# Substitutions in a minibinder against an anti-sigma factor antagonist

The starting design was an 85-residue minibinder that laid two helices against an anti-sigma factor antagonist from Streptosporangiaceae.

Target sequence: MTSQRQHLPVLAVSATLRDGVSIIHVAGELDLATAPTLRRHLRAATLPSAPPVLIVDVREVSFCDSVGLSELVLALHRSQTGGQRPMLSGQHRSLERPLYRTGLHNAFERHASCDAALRQVGVEAD

Starting design: GEEDRREGARMFLEAAEYFRDLNRAGELEDEEEREGAAAALMLLARRVLGRTFSPEEMDALAEAASALDFDRFYDLARRFIREHQ

Structure prediction before any mutation:
Amino acid sequence: MTSQRQHLPVLAVSATLRDGVSIIHVAGELDLATAPTLRRHLRAATLPSAPPVLIVDVREVSFCDSVGLSELVLALHRSQTGGQRPMLSGQHRSLERPLYRTGLHNAFERHASCDAALRQVGVEAD
Amino acid sequence: GEEDRREGARMFLEAAEYFRDLNRAGELEDEEEREGAAAALMLLARRVLGRTFSPEEMDALAEAASALDFDRFYDLARRFIREHQ
Repeated sequence: MTSQRQHLPVLAVSATLRDGVSIIHVAGELDLATAPTLRRHLRAATLPSAPPVLIVDVREVSFCDSVGLSELVLALHRSQTGGQRPMLSGQHRSLERPLYRTGLHNAFERHASCDAALRQVGVEAD
Repeated sequence: GEEDRREGARMFLEAAEYFRDLNRAGELEDEEEREGAAAALMLLARRVLGRTFSPEEMDALAEAASALDFDRFYDLARRFIREHQ
């Protein structure tokens, strides 16, 4: 029997839409191998037709090197210059240290969780 | 601290190299994407190196970024970081 199952993806990206908010859920590893997938999804989330608020939820990011960080910075900056209000939510050890070491921990709006970010913009967390 | 500053500089240089390689490979597919990458690099440069580099060094990086010259940007970044270590 030929295997039908692919390996589970090293990176999974999904989107949830709320009233005026696009939430991009990022899970797994952010590095050279996964950068093209991340860039594709984040570029779609920053198109002119996209909602005015973008939340990039990184709670389930398990690894992030300089390449992964570069892609996040590119996307968040593109969002901001495109007139969106970008936010990071759920950053923890795998991303907090890279952010701190590059001085970016204060460069973008950050929230402890996606729910906290939604409350900040007045959207029901459920 | 000093270790955090060195690590930040290393990460910045790796980002500059990454965008250079993407540009060389044609993977920054249009000018808007190339401009975004250059702007991202300048954001990183200001955050990582703004207390270390002189205004002249930062201006040189900004000129390379404005020209979308990722090869020159990387070469300057590598040289300047080495000179400050």

The binder's first helix ran from target Arg101, past Ser66 and Ser70, to Arg39. Its second helix covered target Val73, Leu74, His77 and the stretch from Thr102 to Phe108, and the connecting loop reached target Arg43.

All structures and binding changes here are computed predictions, not observations. Each round was compared with the parent sequence, the best design up to that point. Substituted residues are always the binder's.

## 1. Gly8 to Tyr, Glu32 to Ile

Gly8 grazed target Arg101 and Thr102, while Glu32 had no stable partner. Relative to the parent sequence, this pair sharply lowered predicted affinity. Tyr8 hydrogen-bonded to target Arg101 and Ile32 brushed Thr81, but binder Asp4, Glu7 and Glu14 lost packing. The ring may have crowded the first helix.

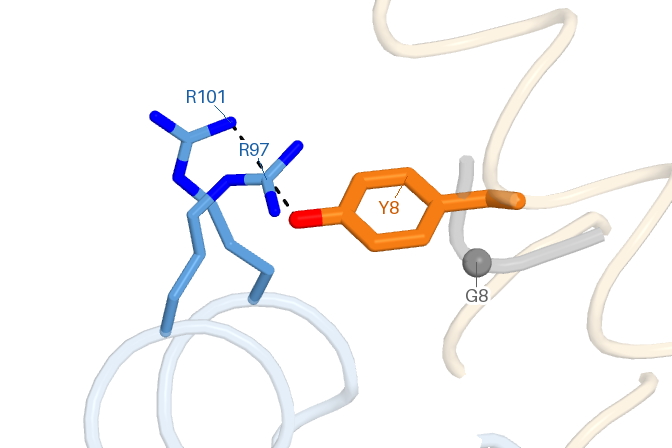
Gly8 to Tyr near target Arg97 and Arg101, with the old side chain gray, the new one orange and target residues blue. Dashes in these pictures mark polar contacts in a single prediction; the text follows the consensus of the predictions, so the two can differ.

## 2. Asp4 to Arg, Met11 to Arg

Asp4 touched target Tyr100 and formed a salt bridge with Arg101; Met11 lay against target Ser66, Pro98 and Thr102. Binding-wise, the variant was predicted to be severely impaired. Arg4 retained only target Tyr100, and Arg11 only Thr102. Two new positive charges near target Arg101 were probably unwelcome.

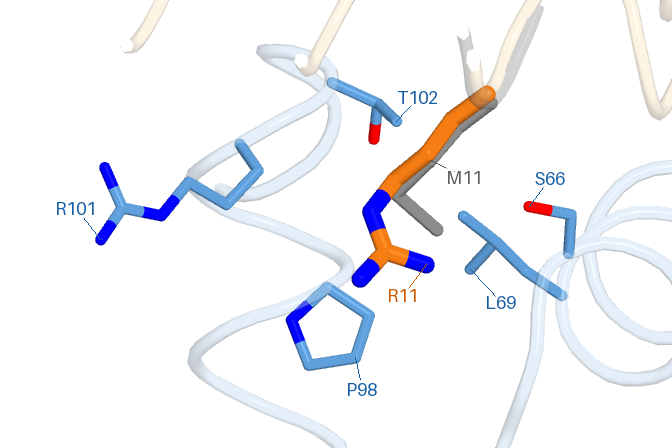
Met11 to Arg, with target Ser66, Pro98, Arg101 and Thr102.

## 3. Ala15 to Leu, Phe19 to Trp

Ala15 skimmed target Ser70, and Phe19 rested on Ser70 and Leu74. Introducing both substitutions brought a steep decline in modelled binding. Leu15 reached target Ser66 and Ser70, and Trp19 kept the old partners, but binder Ala40 left target Val73. The combined bulk may have propped the surfaces apart.

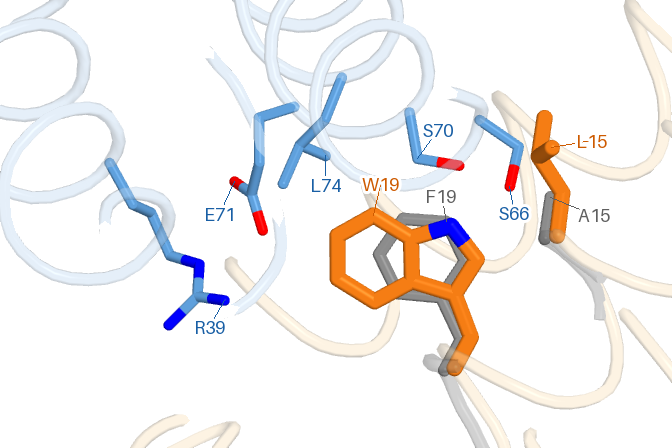
Ala15 to Leu and Phe19 to Trp, with target Ser66, Ser70 and Leu74.

## 4. Glu32 to Tyr, Val48 to His

Glu32 had no lasting target contact, and Val48 sat against target Thr102. In the model, these substitutions appeared to leave the binder worse at binding. Tyr32 found no partner, while His48 kept target Thr102 and added a hydrogen bond to the Arg101 backbone. These contacts did not explain the decline.

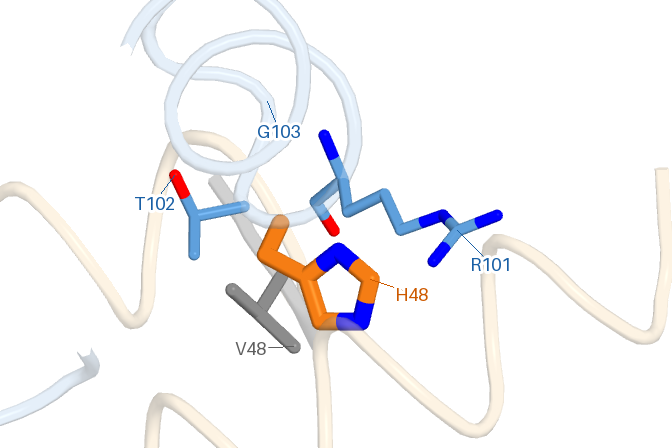
Val48 to His, with target Arg101, Thr102 and Gly103.

## 5. Gly36 to Phe, Leu44 to Lys

Gly36 just reached target Leu74, and Leu44 leaned on target Leu104. Predicted affinity fell far below that of the parent sequence. Phe36 met target Val73, His77 and Phe108, but Lys44 traded Leu104 for Thr102, and binder Glu7 lost its salt bridge to target Arg101. Either the large ring or a charge beside a hydrophobic patch could have shifted the binder.

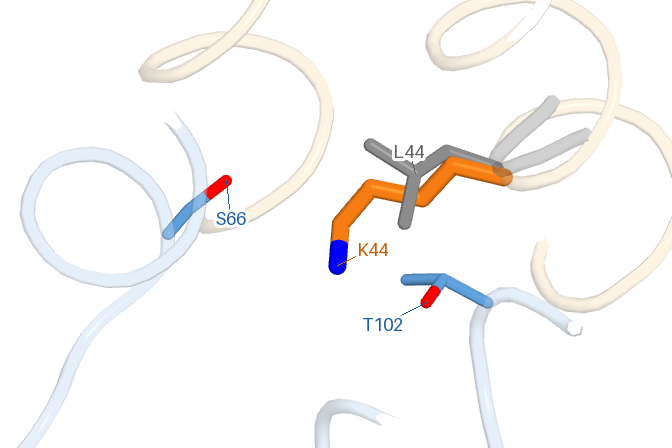
Leu44 to Lys near target Ser66 and Thr102, with the old binder laid onto the new pose.

## 6. Tyr18 to Trp, Leu44 to His

Tyr18 nestled among target Leu32, Val67, Ser70 and Glu71, hydrogen-bonding to Arg39 and Glu71. Leu44 touched target Leu104. The variant's computed binding was badly impaired. The model could not place it reliably, so its contacts were unknown. Tryptophan lacks tyrosine's hydroxyl and histidine is more polar than leucine, so either could have mattered.

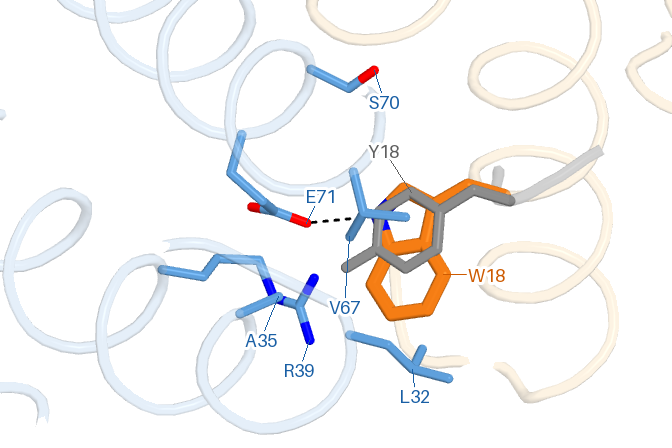
Tyr18 to Trp, with target Leu32, Arg39, Val67 and Glu71.

## 7. Asp4 to Tyr, Tyr18 to Phe

Asp4 paired with target Arg101, and Tyr18 hydrogen-bonded to target Arg39 and Glu71. Making both substitutions produced a large drop in predicted binding. Again no dependable arrangement emerged. Phenylalanine keeps the ring without the hydroxyl, which suggested that those hydrogen bonds mattered, although the acid at position 4 had also gone.

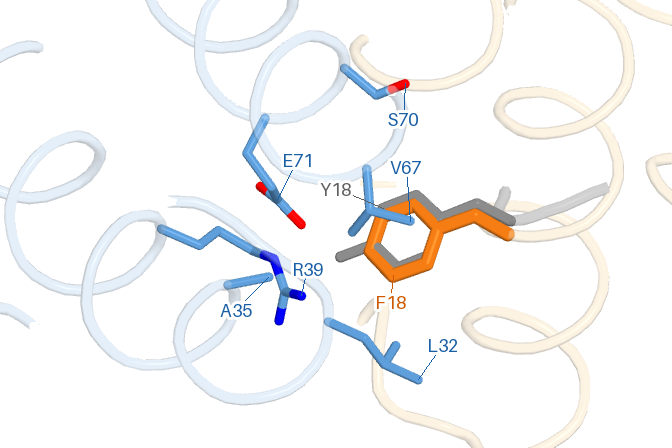
Tyr18 to Phe, with target Arg39, Ser70 and Glu71.

## 8. Met11 to Gly, Glu14 to Thr

Met11 spanned target Ser66, Pro98 and Thr102, and Glu14 hydrogen-bonded to Ser66. The model rated this variant much worse at binding. Gly11 hardly reached target Ser66, and Thr14 touched it without the hydrogen bond. Lost hydrophobic packing was a likely cause, and both new residues also tend to weaken helices.

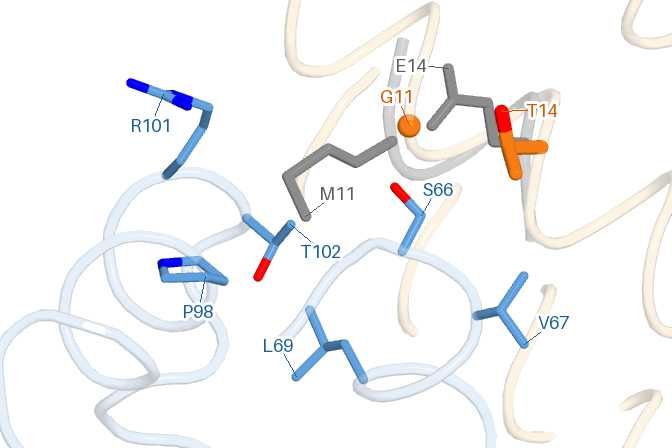
Met11 to Gly and Glu14 to Thr, with target Ser66, Pro98 and Thr102.

## 9. Ala15 to Ile, Glu33 to Asp

Ala15 lightly touched target Ser70, and Glu33 only grazed target Arg39, Arg43 and Arg78. Relative to the parent sequence, predicted affinity was raised, and both substitutions were carried forward. Ile15 settled against target Ser66, and Asp33 formed salt bridges with Arg43 and Arg78. Binder Glu27 and Asp30 gained bridges to target Arg39 and Arg78, respectively. The shorter acid may have suited this arginine cluster, although its effect was not separated from that of Ile15.

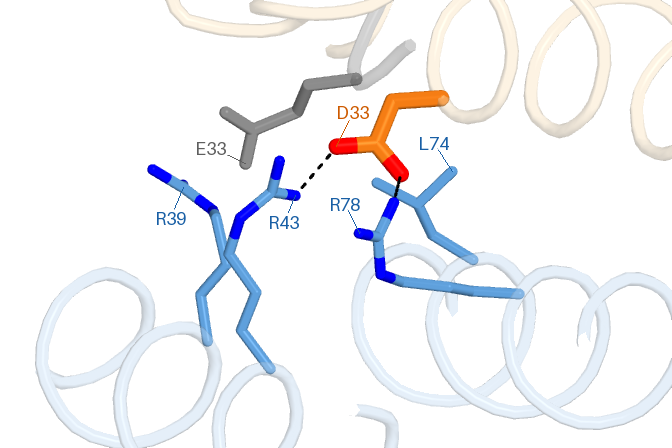
Glu33 to Asp, with target Arg39, Arg43 and Arg78.

## 10. Glu29 to Tyr, Leu44 to Tyr

Glu29, in the loop, had no regular partner, while Leu44 now contacted target Thr102 and Leu104. Modelled binding was heavily impaired. Tyr29 skimmed target Arg43, Tyr44 kept only Thr102, and binder Glu32 stopped packing against target Arg78. Those losses may have contributed, but did not clearly account for so large a fall.

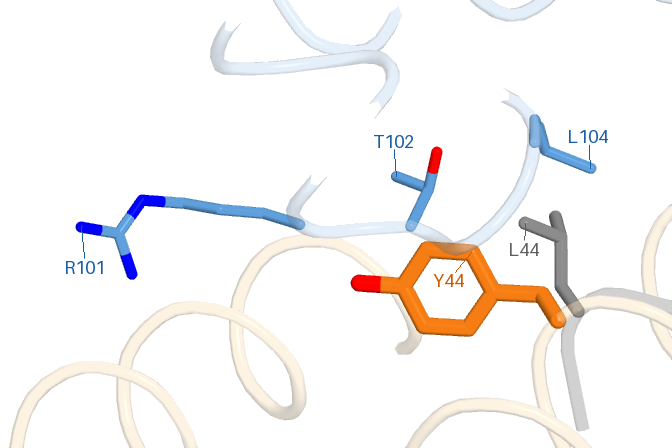
Leu44 to Tyr, with target Arg101, Thr102 and Leu104.

## 11. Glu32 to Leu, Gly36 to Ala

Glu32 now formed a salt bridge with target Arg78, and Gly36 made glancing contact with target Leu74 and His77. Introducing the pair improved predicted binding, and it joined the parent sequence. Leu32 gave up the bridge but lay against target Arg78 and Thr81, while Ala36 met His77 and Arg78. Together they probably added snug nonpolar packing, and alanine may also have steadied the helix.

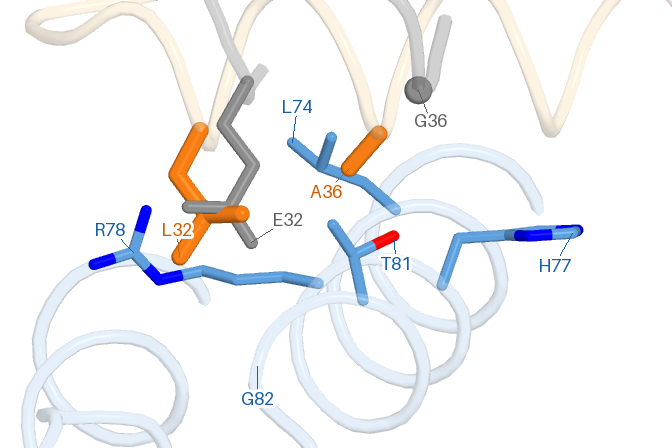
Glu32 to Leu and Gly36 to Ala, with target His77, Arg78 and Thr81.

## 12. Ala39 to Ser, Thr52 to Ser

Ala39 rested against target His77, and Thr52 made no consistent target contact. In the model, the variant appeared no better or worse at binding, and the parent sequence stayed. Ser39 added a hydrogen bond to target His77, while Ser52 remained unpartnered. The gain may have been offset as binder Glu7 lost target Arg97 and binder Leu43 lost target Phe108.

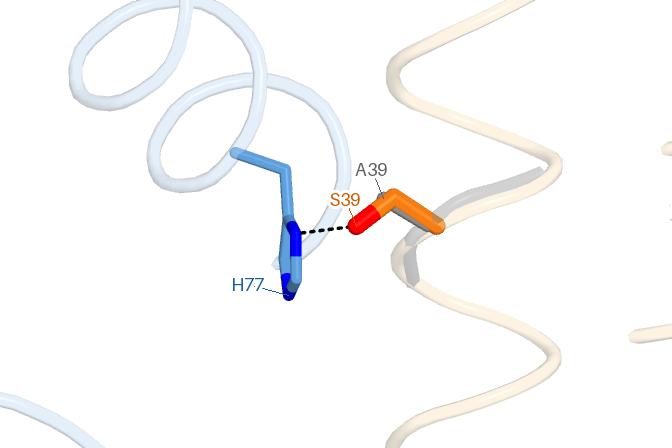
Ala39 to Ser beside target His77.

## 13. Met11 to Leu, Leu44 to Tyr

Met11 contacted target Ser66, Pro98, Arg101 and Thr102; Leu44 contacted target Thr102 and Leu104. Predicted affinity was neither raised nor lowered appreciably, and the pair was set aside. Leu11 packed against target Ser66, Leu69 and Thr102, apparently an adequate hydrophobic replacement. Tyr44 again lacked target Leu104, so that loss alone probably did not explain round 10.

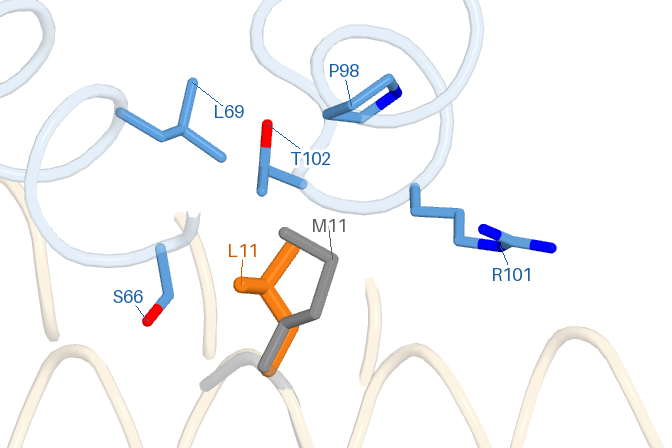
Met11 to Leu, with target Ser66, Leu69, Pro98 and Thr102.

## 14. Leu22 to Gln, Glu29 to Tyr

Leu22 leaned on target Arg39, and Glu29 now had a salt bridge to target Arg43. Computed binding was essentially unchanged, and neither substitution was kept. Gln22 hydrogen-bonded to target Arg39, and Tyr29 lay against Arg43 without the bridge. Arginine offers both a charged tip and a nonpolar stem, which may explain the tolerance. Both tyrosines from round 10 had now been accommodated separately, though in a newer parent sequence and with different companions.

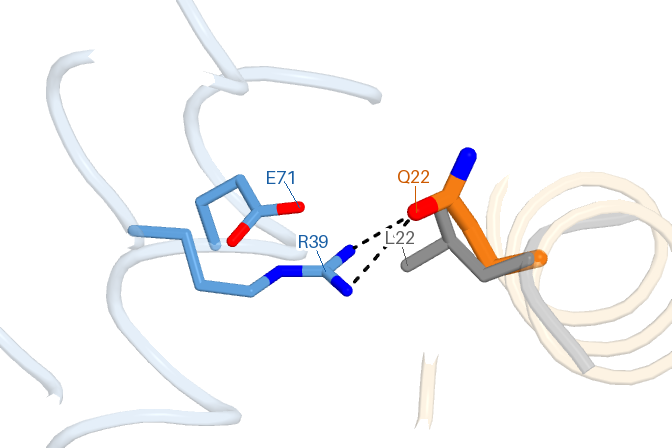
Leu22 to Gln, with target Arg39 and Glu71.

## 15. Tyr18 to Leu, Asp33 to Ile

Tyr18 hydrogen-bonded to target Arg39 and Glu71, and Asp33 bridged target Arg43 and Arg78. Introducing both substitutions caused a large decline in predicted binding. The model found no trustworthy placement for the binder. Neither new side chain could make those polar bonds, so two anchors had probably gone at once.

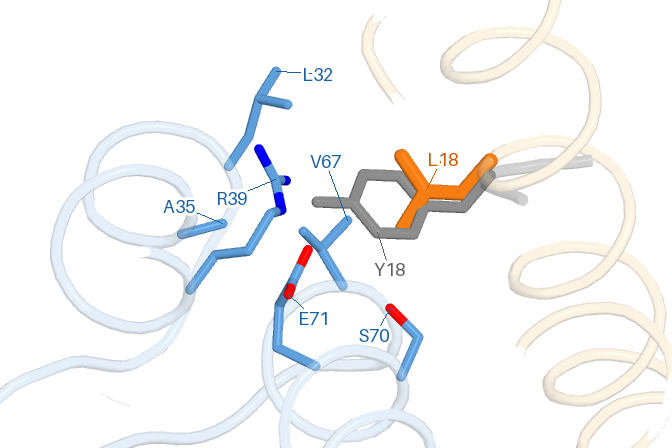
Tyr18 to Leu, with target Arg39, Val67, Ser70 and Glu71.

## 16. Asp4 to Tyr, Leu32 to Met

Asp4 formed a salt bridge with target Arg101, and Leu32 touched target Arg78 and Thr81. The model left this variant about as good at binding as the parent sequence, which was retained. Tyr4 packed against target Tyr100 and Arg101, perhaps compensating for the bridge, and Met32 kept leucine's partners. Tolerance of Tyr4 here pointed toward the missing Tyr18 hydroxyl as the problem in round 7.

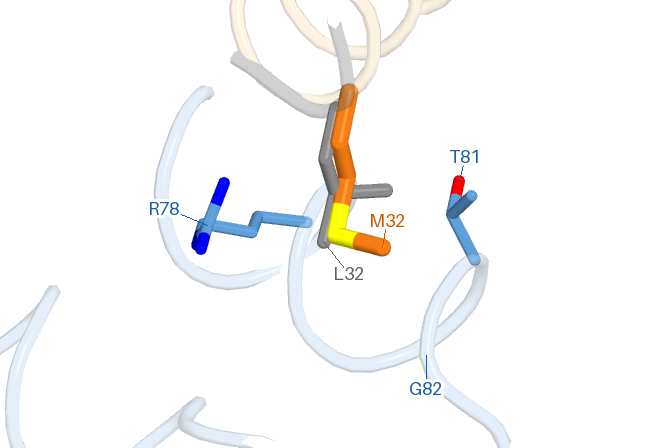
Leu32 to Met, with target Arg78, Thr81 and Gly82.

## The best design

The overall best came from round 11. It carried Ala15 to Ile, Glu32 to Leu, Glu33 to Asp and Gly36 to Ala, and was predicted to bind better than the start, with a confidently modelled interface.

Final design: GEEDRREGARMFLEIAEYFRDLNRAGELEDELDREAAAAALMLLARRVLGRTFSPEEMDALAEAASALDFDRFYDLARRFIREHQ

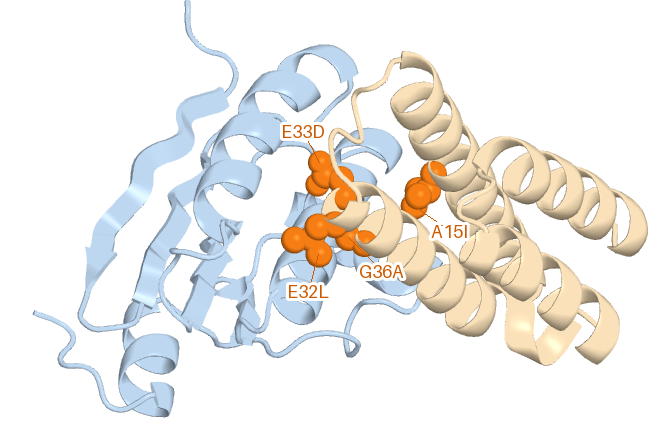
The final complex, with the target pale blue, the binder pale orange and side chains that differ from the start as orange spheres.

## What this target wants from a binder

Substitutions came in pairs, so individual preferences were inferences. The predictions favored tyrosine at binder position 18, bonding to target Arg39 and Glu71; every variant that replaced it lost a reliable placement. They also favored acids facing the target's arginines: Asp33, supported by Glu27 and Asp30, at the Arg39, Arg43 and Arg78 cluster, and Glu7 at Arg97 and Arg101.

Elsewhere, they favored moderately sized nonpolar side chains on the binder: methionine or leucine at 11 and 32, isoleucine at 15 and alanine at 36. Binder Phe19 covered target Ser70 and Leu74, while binder Leu43, Leu44 and Val48 covered the patch around target Thr102, Leu104 and Phe108. Binder positions 4, 22, 29 and 39 allowed some variation.

The predictions argued against pairs that put positive charge near target Arg101 or Leu104, stripped the side chain from binder position 11, placed large rings at 8 or 36, or enlarged 15 and 19 together. An added hydrogen bond was no guarantee of better predicted binding.